Q: What surface of the target does the binder cover? The target is a DUF3768 domain-containing protein from Pararhizobium mangrovi, and the binder is a nanobody.

Target: MTGNGKDTALGDRDRDPRRAAVRRLNDGLRQTFEGGDILMTPAVRSLPIPEMKDLLVAVQRFDAFTEQNDPHGEHDFGSIEQGGATYFWKIDCYDRDRVFASPDPADPSVTARVMTVMRADEY

Starting nanobody: QVQLQESGGGLVQAGGSLRLSCKASGISIDDALNTWYRQAPGKERELVALIMADGGAATVDSVKGRFTISRDNVQNTVYLEMNNLKPEDTAVYYCNAYDLDTGEEYWGQGTQVTVSS

Folding the sequences together gives this model.
């Protein structure tokens, strides 16, 4: 009985339904490449196919979120070390016309979700 | 023996659409990383789009929102749907399969796409 009481005392921030919905949509796009667009920058596009495959799999399986690197818990950015280089992946949420930020990133019907995979020096 | 056969290229006006097909034999596309490349005259071959063995797909910035890669595992075929075509999309388009089991890489012979202004 006692262990669950402490977990349920976490603040609204950790259980914010909007942030949790954004996190789930971002995770879905990152893990499956479905629900949005995946873009690659020139350095990533230039990788030999085996290295590009390894990088994209590492992005799909990324789980190294911390309070420092993911302070809002939305799972929208991460860093991967591979082959002596640092790569970033980043998810941006736009409106459907991709002119402005999404009016509600928790609502896929009004959001164009885009993940970009890049070498760190291209960020 | 593994073969990749591209089709669906042709001449189209700017703003038009084409769907390229890459029919594979001798390899199952769901065991491979499948990629579309293109090469314009005098340029290096460049990546356009890829689809992972698990079905995850990605494209390059220059074709974002215009090109979609997909596949049909029953037909053993990978597709590139190309919309809002521009003259700069003119190139020979090649499909590539990277067999995840053997590590072997296979290329098709290419299909020409020409976009007139």
């Amino acid at each position: 009985m006692t262990g669950n009481g402490k977990d349920t005392a976490l603040g609204d921030r950790d259980r914010d339904p909007r942030r949790a919905a954004v996190r789930r949509l971002n995770d879905g796009l990152r893990q499956t490449f479905e629900g949005g667009d995946i873009l690659m920058t020139p350095a990533v596009r230039s990788l030999p196919i085996p290295e590009m495959k390894d990088l994209l799999v590492a992005v799909q399986r990324f789980d190294a979120f911390t309070e420092q690197n993911d302070p809002h818990g939305e799972h929208d950015f991460g860093s991967i070390e591979q082959g002596g280089a640092t790569y970033f992946w980043k998810i941006d949420c736009y409106d459907r016309d991709r002119v402005f930020a999404s009016p509600d990133p928790a609502d896929p019907s009004v959001t164009a979700r885009v993940m970009t995979v890049m070498r760190a020096d291209e960020y | 023996q593994v073969q990749l056969q591209e089709s669906g290229g042709g001449l189209v006006q700017a703003g038009g659409s084409l769907r390229l097909s890459c029919k594979a034999s001798g390899i199952s596309i769901d065991d491979a990383l499948n990629t579309w490349y293109r090469q314009a005259p005098g340029k290096e071959r460049e990546l356009v789009a890829l689809i992972m063995a698990d079905g995850g797909a990605a494209t390059v910035d220059s074709v974002k929102g215009r090109f979609t890669i997909s596949r049909d595992n029953v037909q053993n075929t990978v597709y590139l749907e190309m919309n809002n075509l521009k003259p700069e999309d003119t190139a020979v388009y090649y499909c590539n399969a990277y067999d995840l089991d053997t590590g072997e890489e296979y290329w098709g012979q290419g299909t020409q796409v020409t976009v007139s202004s």

A: It covers a largely hydrophobic patch formed by the target's strand around I38 and M40, the helical stretch from I49 to Q60, and the loop residue F33. Nanobody numbering here is sequential along the chain. Every structure and every change in binding comes from a computer model that assesses predicted interfaces, so nothing is measured.

Q: Each design is compared with the best so far, the incumbent. What does T35Y do in the binder's CDR1?

A: T35 only grazes the target's I49. With tyrosine, predicted affinity falls. No reliable pose emerges, so a lack of room for the ring is only a guess.

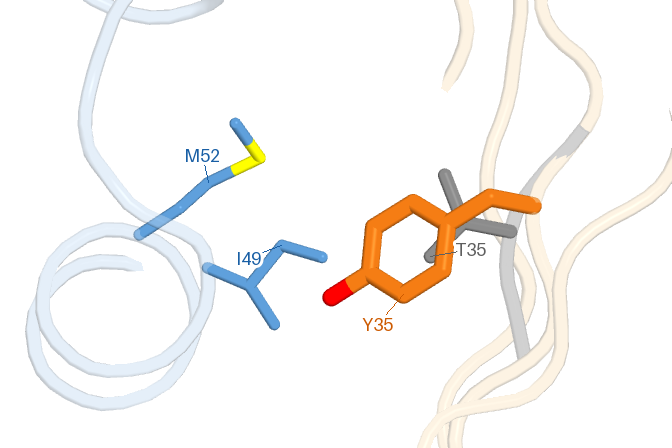
T35Y near the target's I49 and M52, with the old side chain gray, the new one orange and target residues blue. Only one of the repeated predictions is pictured each time, with dashes for its possible hydrogen bonds; the text goes by what most predictions agree on, which may be fewer bonds.

Q: What about L50W with M52L, both in CDR2?

A: The binder's L50 rests on the target's M40, M52 and L56, and the binder's own M52 on F33, L56 and V57. The pair is strongly disfavored by the calculation. The pose is uncertain, and either substitution could be disturbing this hydrophobic cluster.

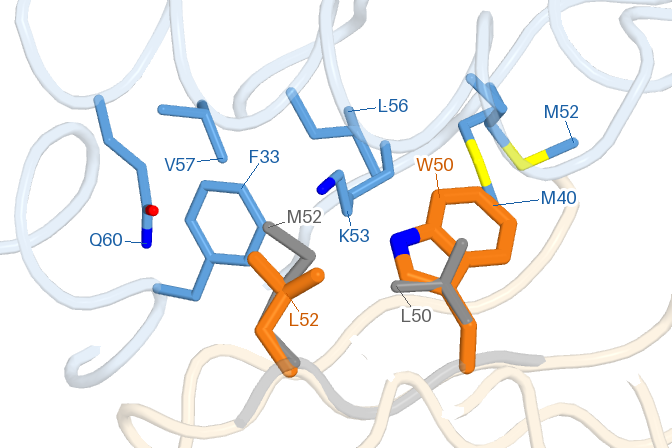
L50W and M52L, overlaid on the incumbent's pose, near the target's F33, M40, M52 and L56.

Q: And M52F alone?

A: The binder's methionine lies against the target's F33, L56 and V57. Phenylalanine is predicted to be very damaging, and yields no dependable pose. A rigid ring may not follow the contours that a flexible chain can.

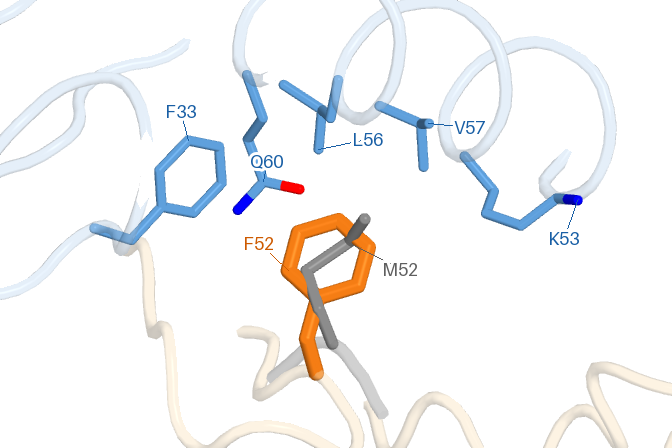
M52F beside the target's F33, L56 and V57.

Q: How does L50E fare?

A: It removes the leucine touching the target's M40, M52 and L56, and predicted affinity falls steeply. The model cannot place this binder confidently, but burying a charge among nonpolar side chains is probably costly.

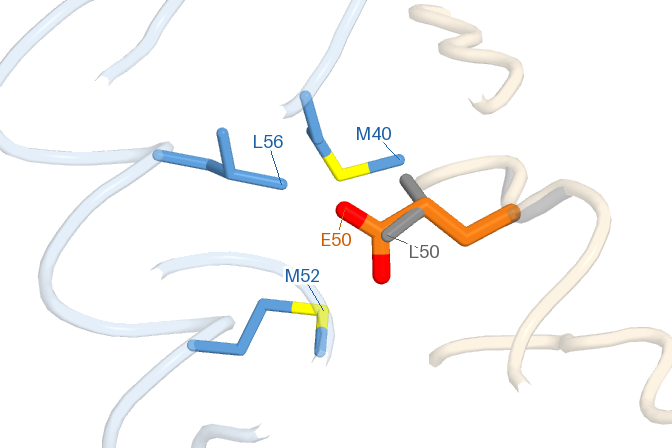
L50E, overlaid on the incumbent's pose, with the target's M40, M52 and L56.

Q: What happens with D54Y in CDR2?

A: D54 hydrogen-bonds to the target's Q60. Tyrosine is predicted to be very harmful. With no trustworthy pose, the lost bond and the added bulk are both possible causes.

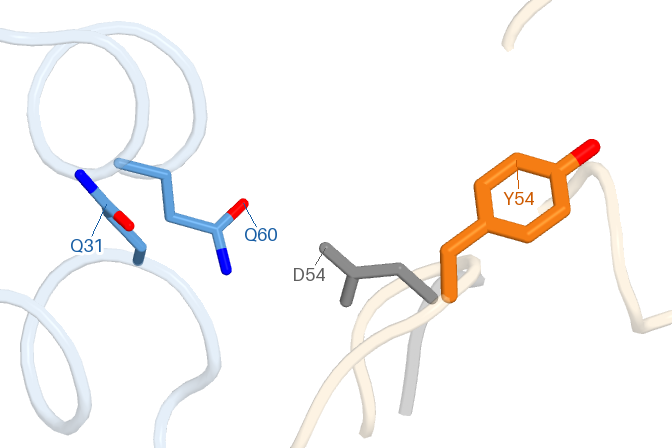
D54Y near the target's Q31 and Q60.

Q: What about G103D in CDR3?

A: G103 has no lasting contact with the target. Predicted affinity rises sharply, and this design becomes the incumbent. The aspartate has no lasting contact either, and the binder's M52 loses touch with V57, so the contacts do not explain the gain.

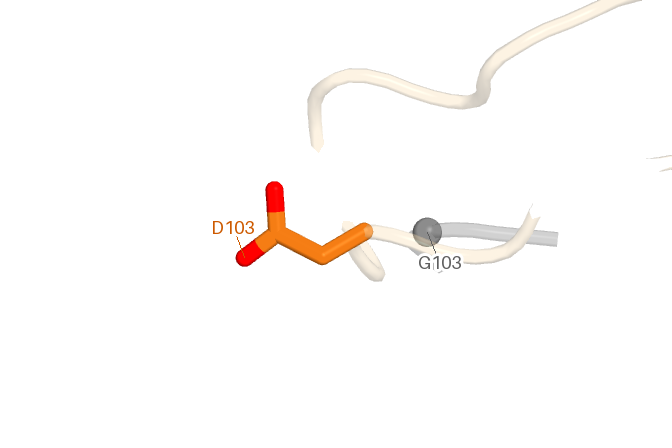
G103D, with no target residue close enough to be drawn.

Q: With D103 in place, what do L33H and M52T do together?

A: In the incumbent, L33 of CDR1 leans on the target's K53, and the binder's M52 on F33 and L56. The calculation heavily disfavors the pair and settles on no clear pose. Both substitutions make nonpolar contact residues more polar, and their effects cannot be separated.

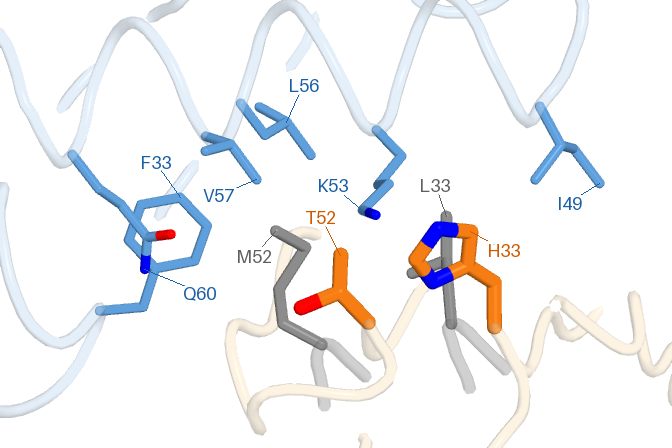
L33H and M52T among the target's F33, I49, K53 and L56.

Q: And M52I with Y98N?

A: The binder's M52 touches the target's F33 and L56, while Y98 in CDR3 covers I49, P50 and K53. Together they are predicted to be highly damaging. Isoleucine misses L56 and asparagine misses P50, while the D54 bond to Q60 and the binder's K64 contact with L39 disappear. Reduced coverage at either position could be responsible.

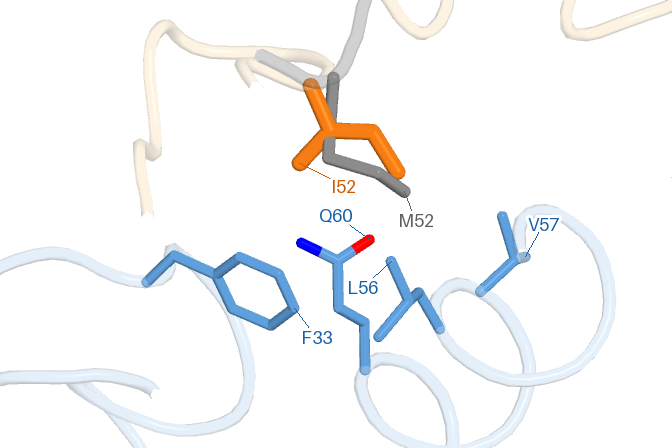
M52I facing the target's F33, L56, V57 and Q60.

Q: What does G56S do in CDR2?

A: The glycine just brushes the target's T32 and F33. Serine is disfavored by the calculation. It meets F33 and hydrogen-bonds to Q60, and the binder's T59 gains a backbone bond to M40. However, D54 loses its own bond to Q60, so serine may be displacing an existing partner.

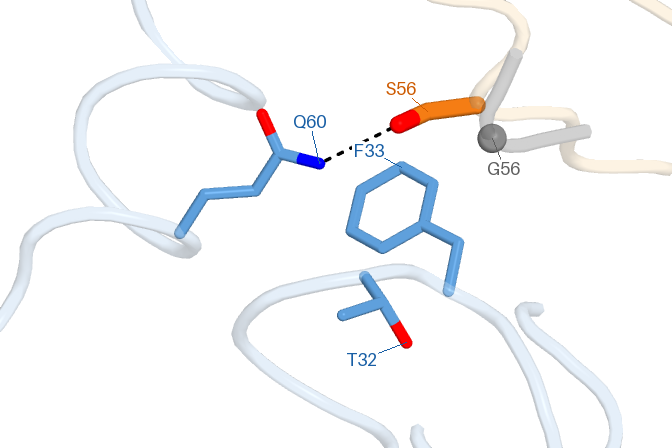
G56S near the target's T32, F33 and Q60.

Q: What about M52L by itself?

A: The binder's methionine contacts the target's F33 and L56, and replacing it is predicted to be harmful. Leucine keeps both partners. Nearby, the binder's L50 gains the target's M52, while its L47 loses M40. The contacts give no clear cause, though a branched chain may fit less comfortably.

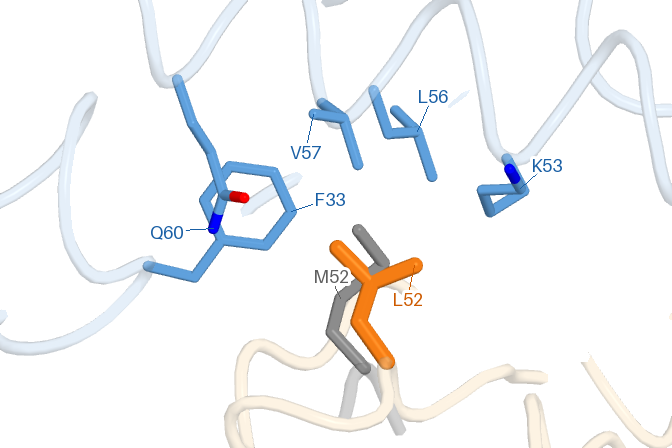
M52L beside the target's F33 and L56.

Q: And G56I?

A: Glycine is only lightly in touch with the target's T32 and F33. With isoleucine, predicted affinity falls a long way and the pose becomes unreliable. The loop may have little room here, or may rely on glycine's backbone freedom.

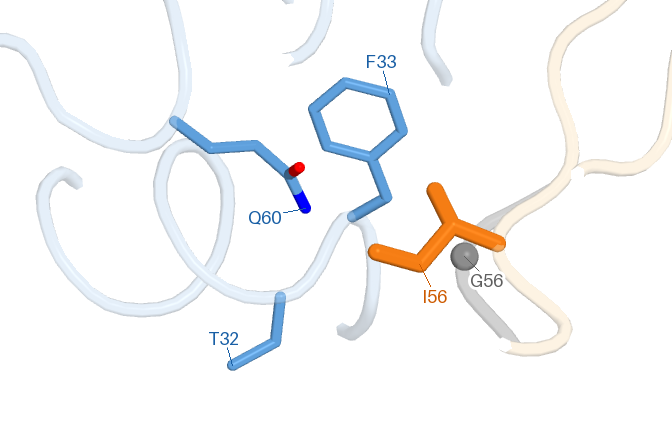
G56I near the target's T32, F33 and Q60.

Q: How does M52W compare?

A: It replaces the binder's methionine against the target's F33 and L56, and is strongly disfavored by the calculation. Tryptophan reaches K53, V57 and Q60 as well, and the binder's D103 forms a salt bridge with K53, but D54 loses its bond to Q60. Shape seems to matter more here than breadth of contact.

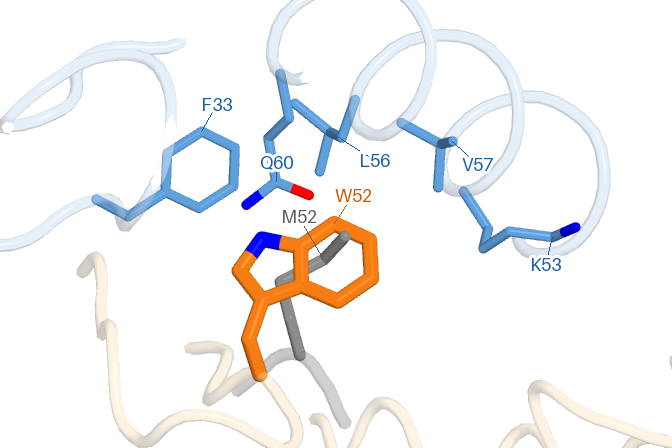
M52W among the target's F33, K53, L56, V57 and Q60.

Q: What does L33I do?

A: The leucine rests on the target's K53. Isoleucine is predicted to be advantageous and joins D103 in the new incumbent. It touches both I49 and K53, and the binder's T59 gains a backbone bond to M40. The binder's L50 trades M40 and L56 for the target's M52, and L47 also leaves M40. The different branching may seat the binder better against the helix.

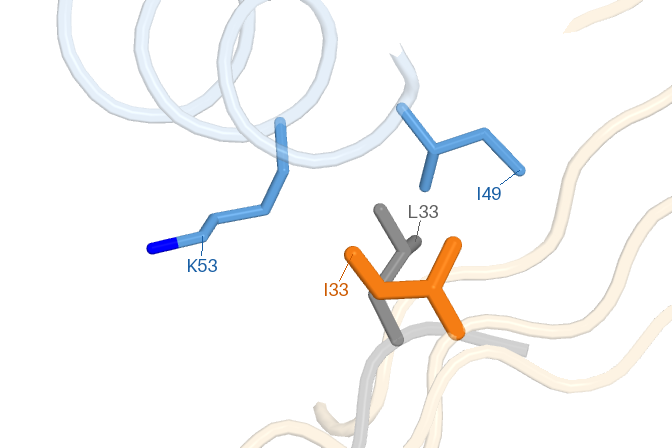
L33I beside the target's I49 and K53.

Q: What about D54T with A58F, both in CDR2?

A: D54 now only skims the target's Q60, while A58 sits against I38 and M40. The combination is predicted to be very harmful. Threonine makes only glancing contacts and phenylalanine adds L39, but the pose shifts. Although Y98 gains K53, the binder's I33 loses I49, L50 loses the target's M52, and T59 loses its backbone bond to I38. The ring may push the strands apart, though threonine could also contribute.

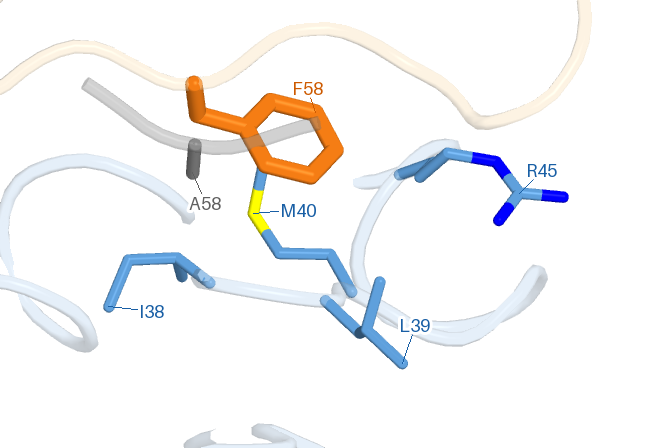
A58F against the target's I38, L39 and M40.

Q: And L50F?

A: The binder's L50 currently touches the target's M52. Predicted affinity falls markedly. The ring meets F33, M40 and L56 instead, and some contacts form elsewhere, but the binder's I33 loses I49, A58 loses M40, and T59 loses its bond to I38. The extra bulk plausibly unseats neighboring residues.

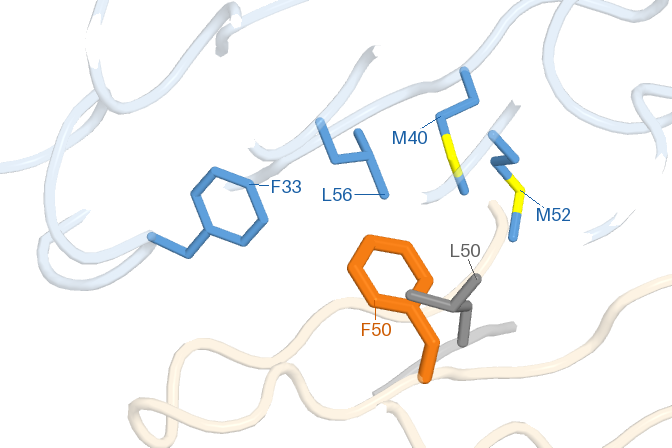
L50F among the target's F33, M40, M52 and L56.

Q: What does L50K do?

A: The same leucine, against the target's M52, becomes lysine, which is predicted to be severely damaging. No convincing pose results. Taken with glutamate, this suggests that the patch accepts neither charge.

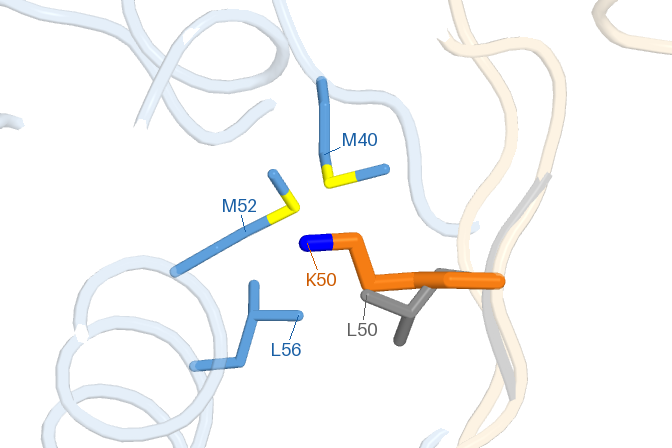
L50K, overlaid on the incumbent's pose, with the target's M40, M52 and L56.

Q: How about G56E?

A: Glycine makes faint contact with the target's F33. The calculation disfavors glutamate by a wide margin. It lies against F33 and hydrogen-bonds to Q60, and the binder's D61 gains L39. Those contacts do not account for the loss, though size or charge might.

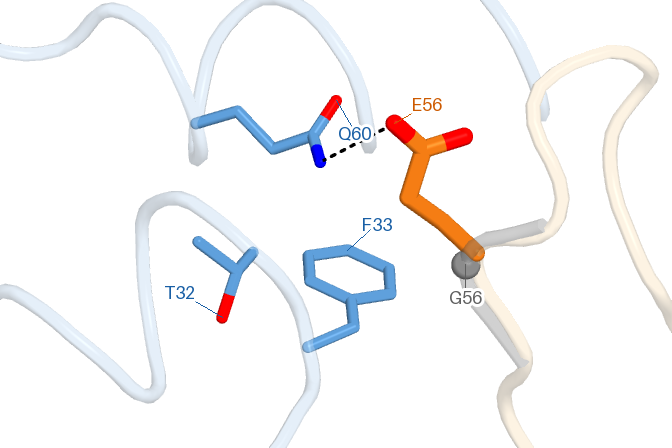
G56E near the target's T32, F33 and Q60.

Q: And A53E together with G56S?

A: The binder's A53, in CDR2, has no persistent contact, and G56 grazes the target's F33. The pair is predicted to be helpful, and both enter the incumbent. E53 forms a salt bridge with the target's K53, while S56 meets F33 and bonds to Q60. The binder's M52 exchanges F33 for V57, and D61 gains T41. Serine alone was disfavored, which points toward the salt bridge, but that was in an earlier incumbent and A53E never appears alone.

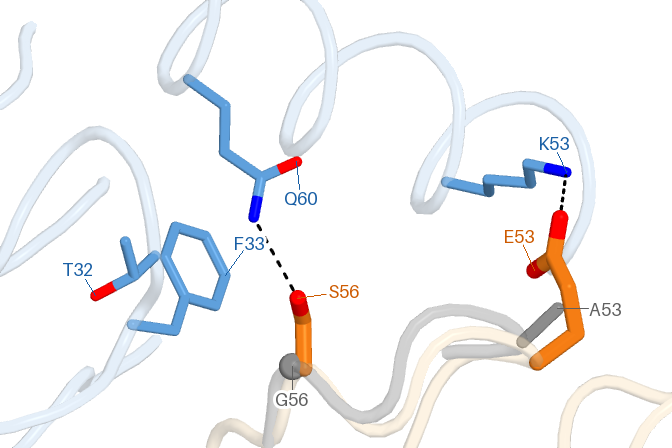
A53E and G56S with the target's F33, K53 and Q60.

Q: What does Y98F do?

A: The binder's tyrosine lies over the target's I49 and P50. Phenylalanine is predicted to be tolerated, with essentially no change, so the incumbent keeps Y98. Both contacts persist, suggesting that the hydroxyl adds little.

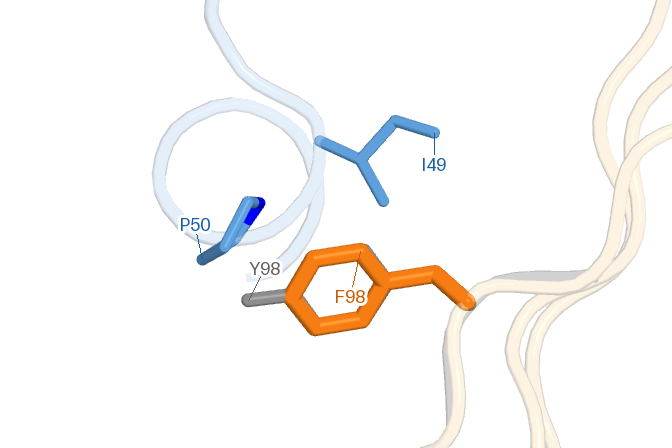
Y98F against the target's I49 and P50.

Q: Which design is best overall?

A: The one carrying L33I, A53E, G56S and G103D. Its predicted affinity is far above that of the starting nanobody, and its interface is modelled with confidence.

Final nanobody: QVQLQESGGGLVQAGGSLRLSCKASGISIDDAINTWYRQAPGKERELVALIMEDGSAATVDSVKGRFTISRDNVQNTVYLEMNNLKPEDTAVYYCNAYDLDTDEEYWGQGTQVTVSS

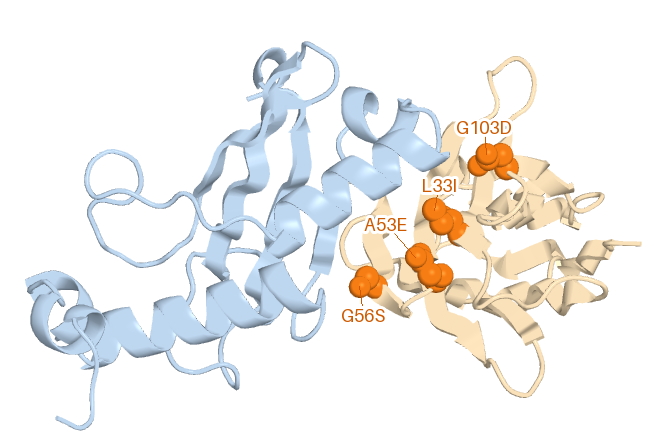
The final complex, with the target pale blue, the binder pale orange and the side chains that differ from the start as orange spheres.

Q: What does this target want from a binder?

A: The predictions favor nonpolar side chains of the right shape against its helical face: isoleucine at binder position 33 for I49 and K53, leucine at 50 for the target's M52, and methionine at 52 for L56 and V57. Either tyrosine or phenylalanine serves at 98, over I49 and P50. Along the target's strand, the best design keeps a small A58 and backbone bonds from T59 and D61 to I38 and M40.

Around that core, the predictions favor glutamate at 53, facing the target's K53, paired with serine at 56, facing Q60. They also favor aspartate at 103, for reasons the contacts leave open. The binder's framework adds a salt bridge from E46 to the target's R45.

They disfavor charges or rings at binder position 50, every replacement tried at 52, tyrosine at 35 or 54, and isoleucine or glutamate at 56. A bulkier side chain can touch more of this target and still lower predicted affinity.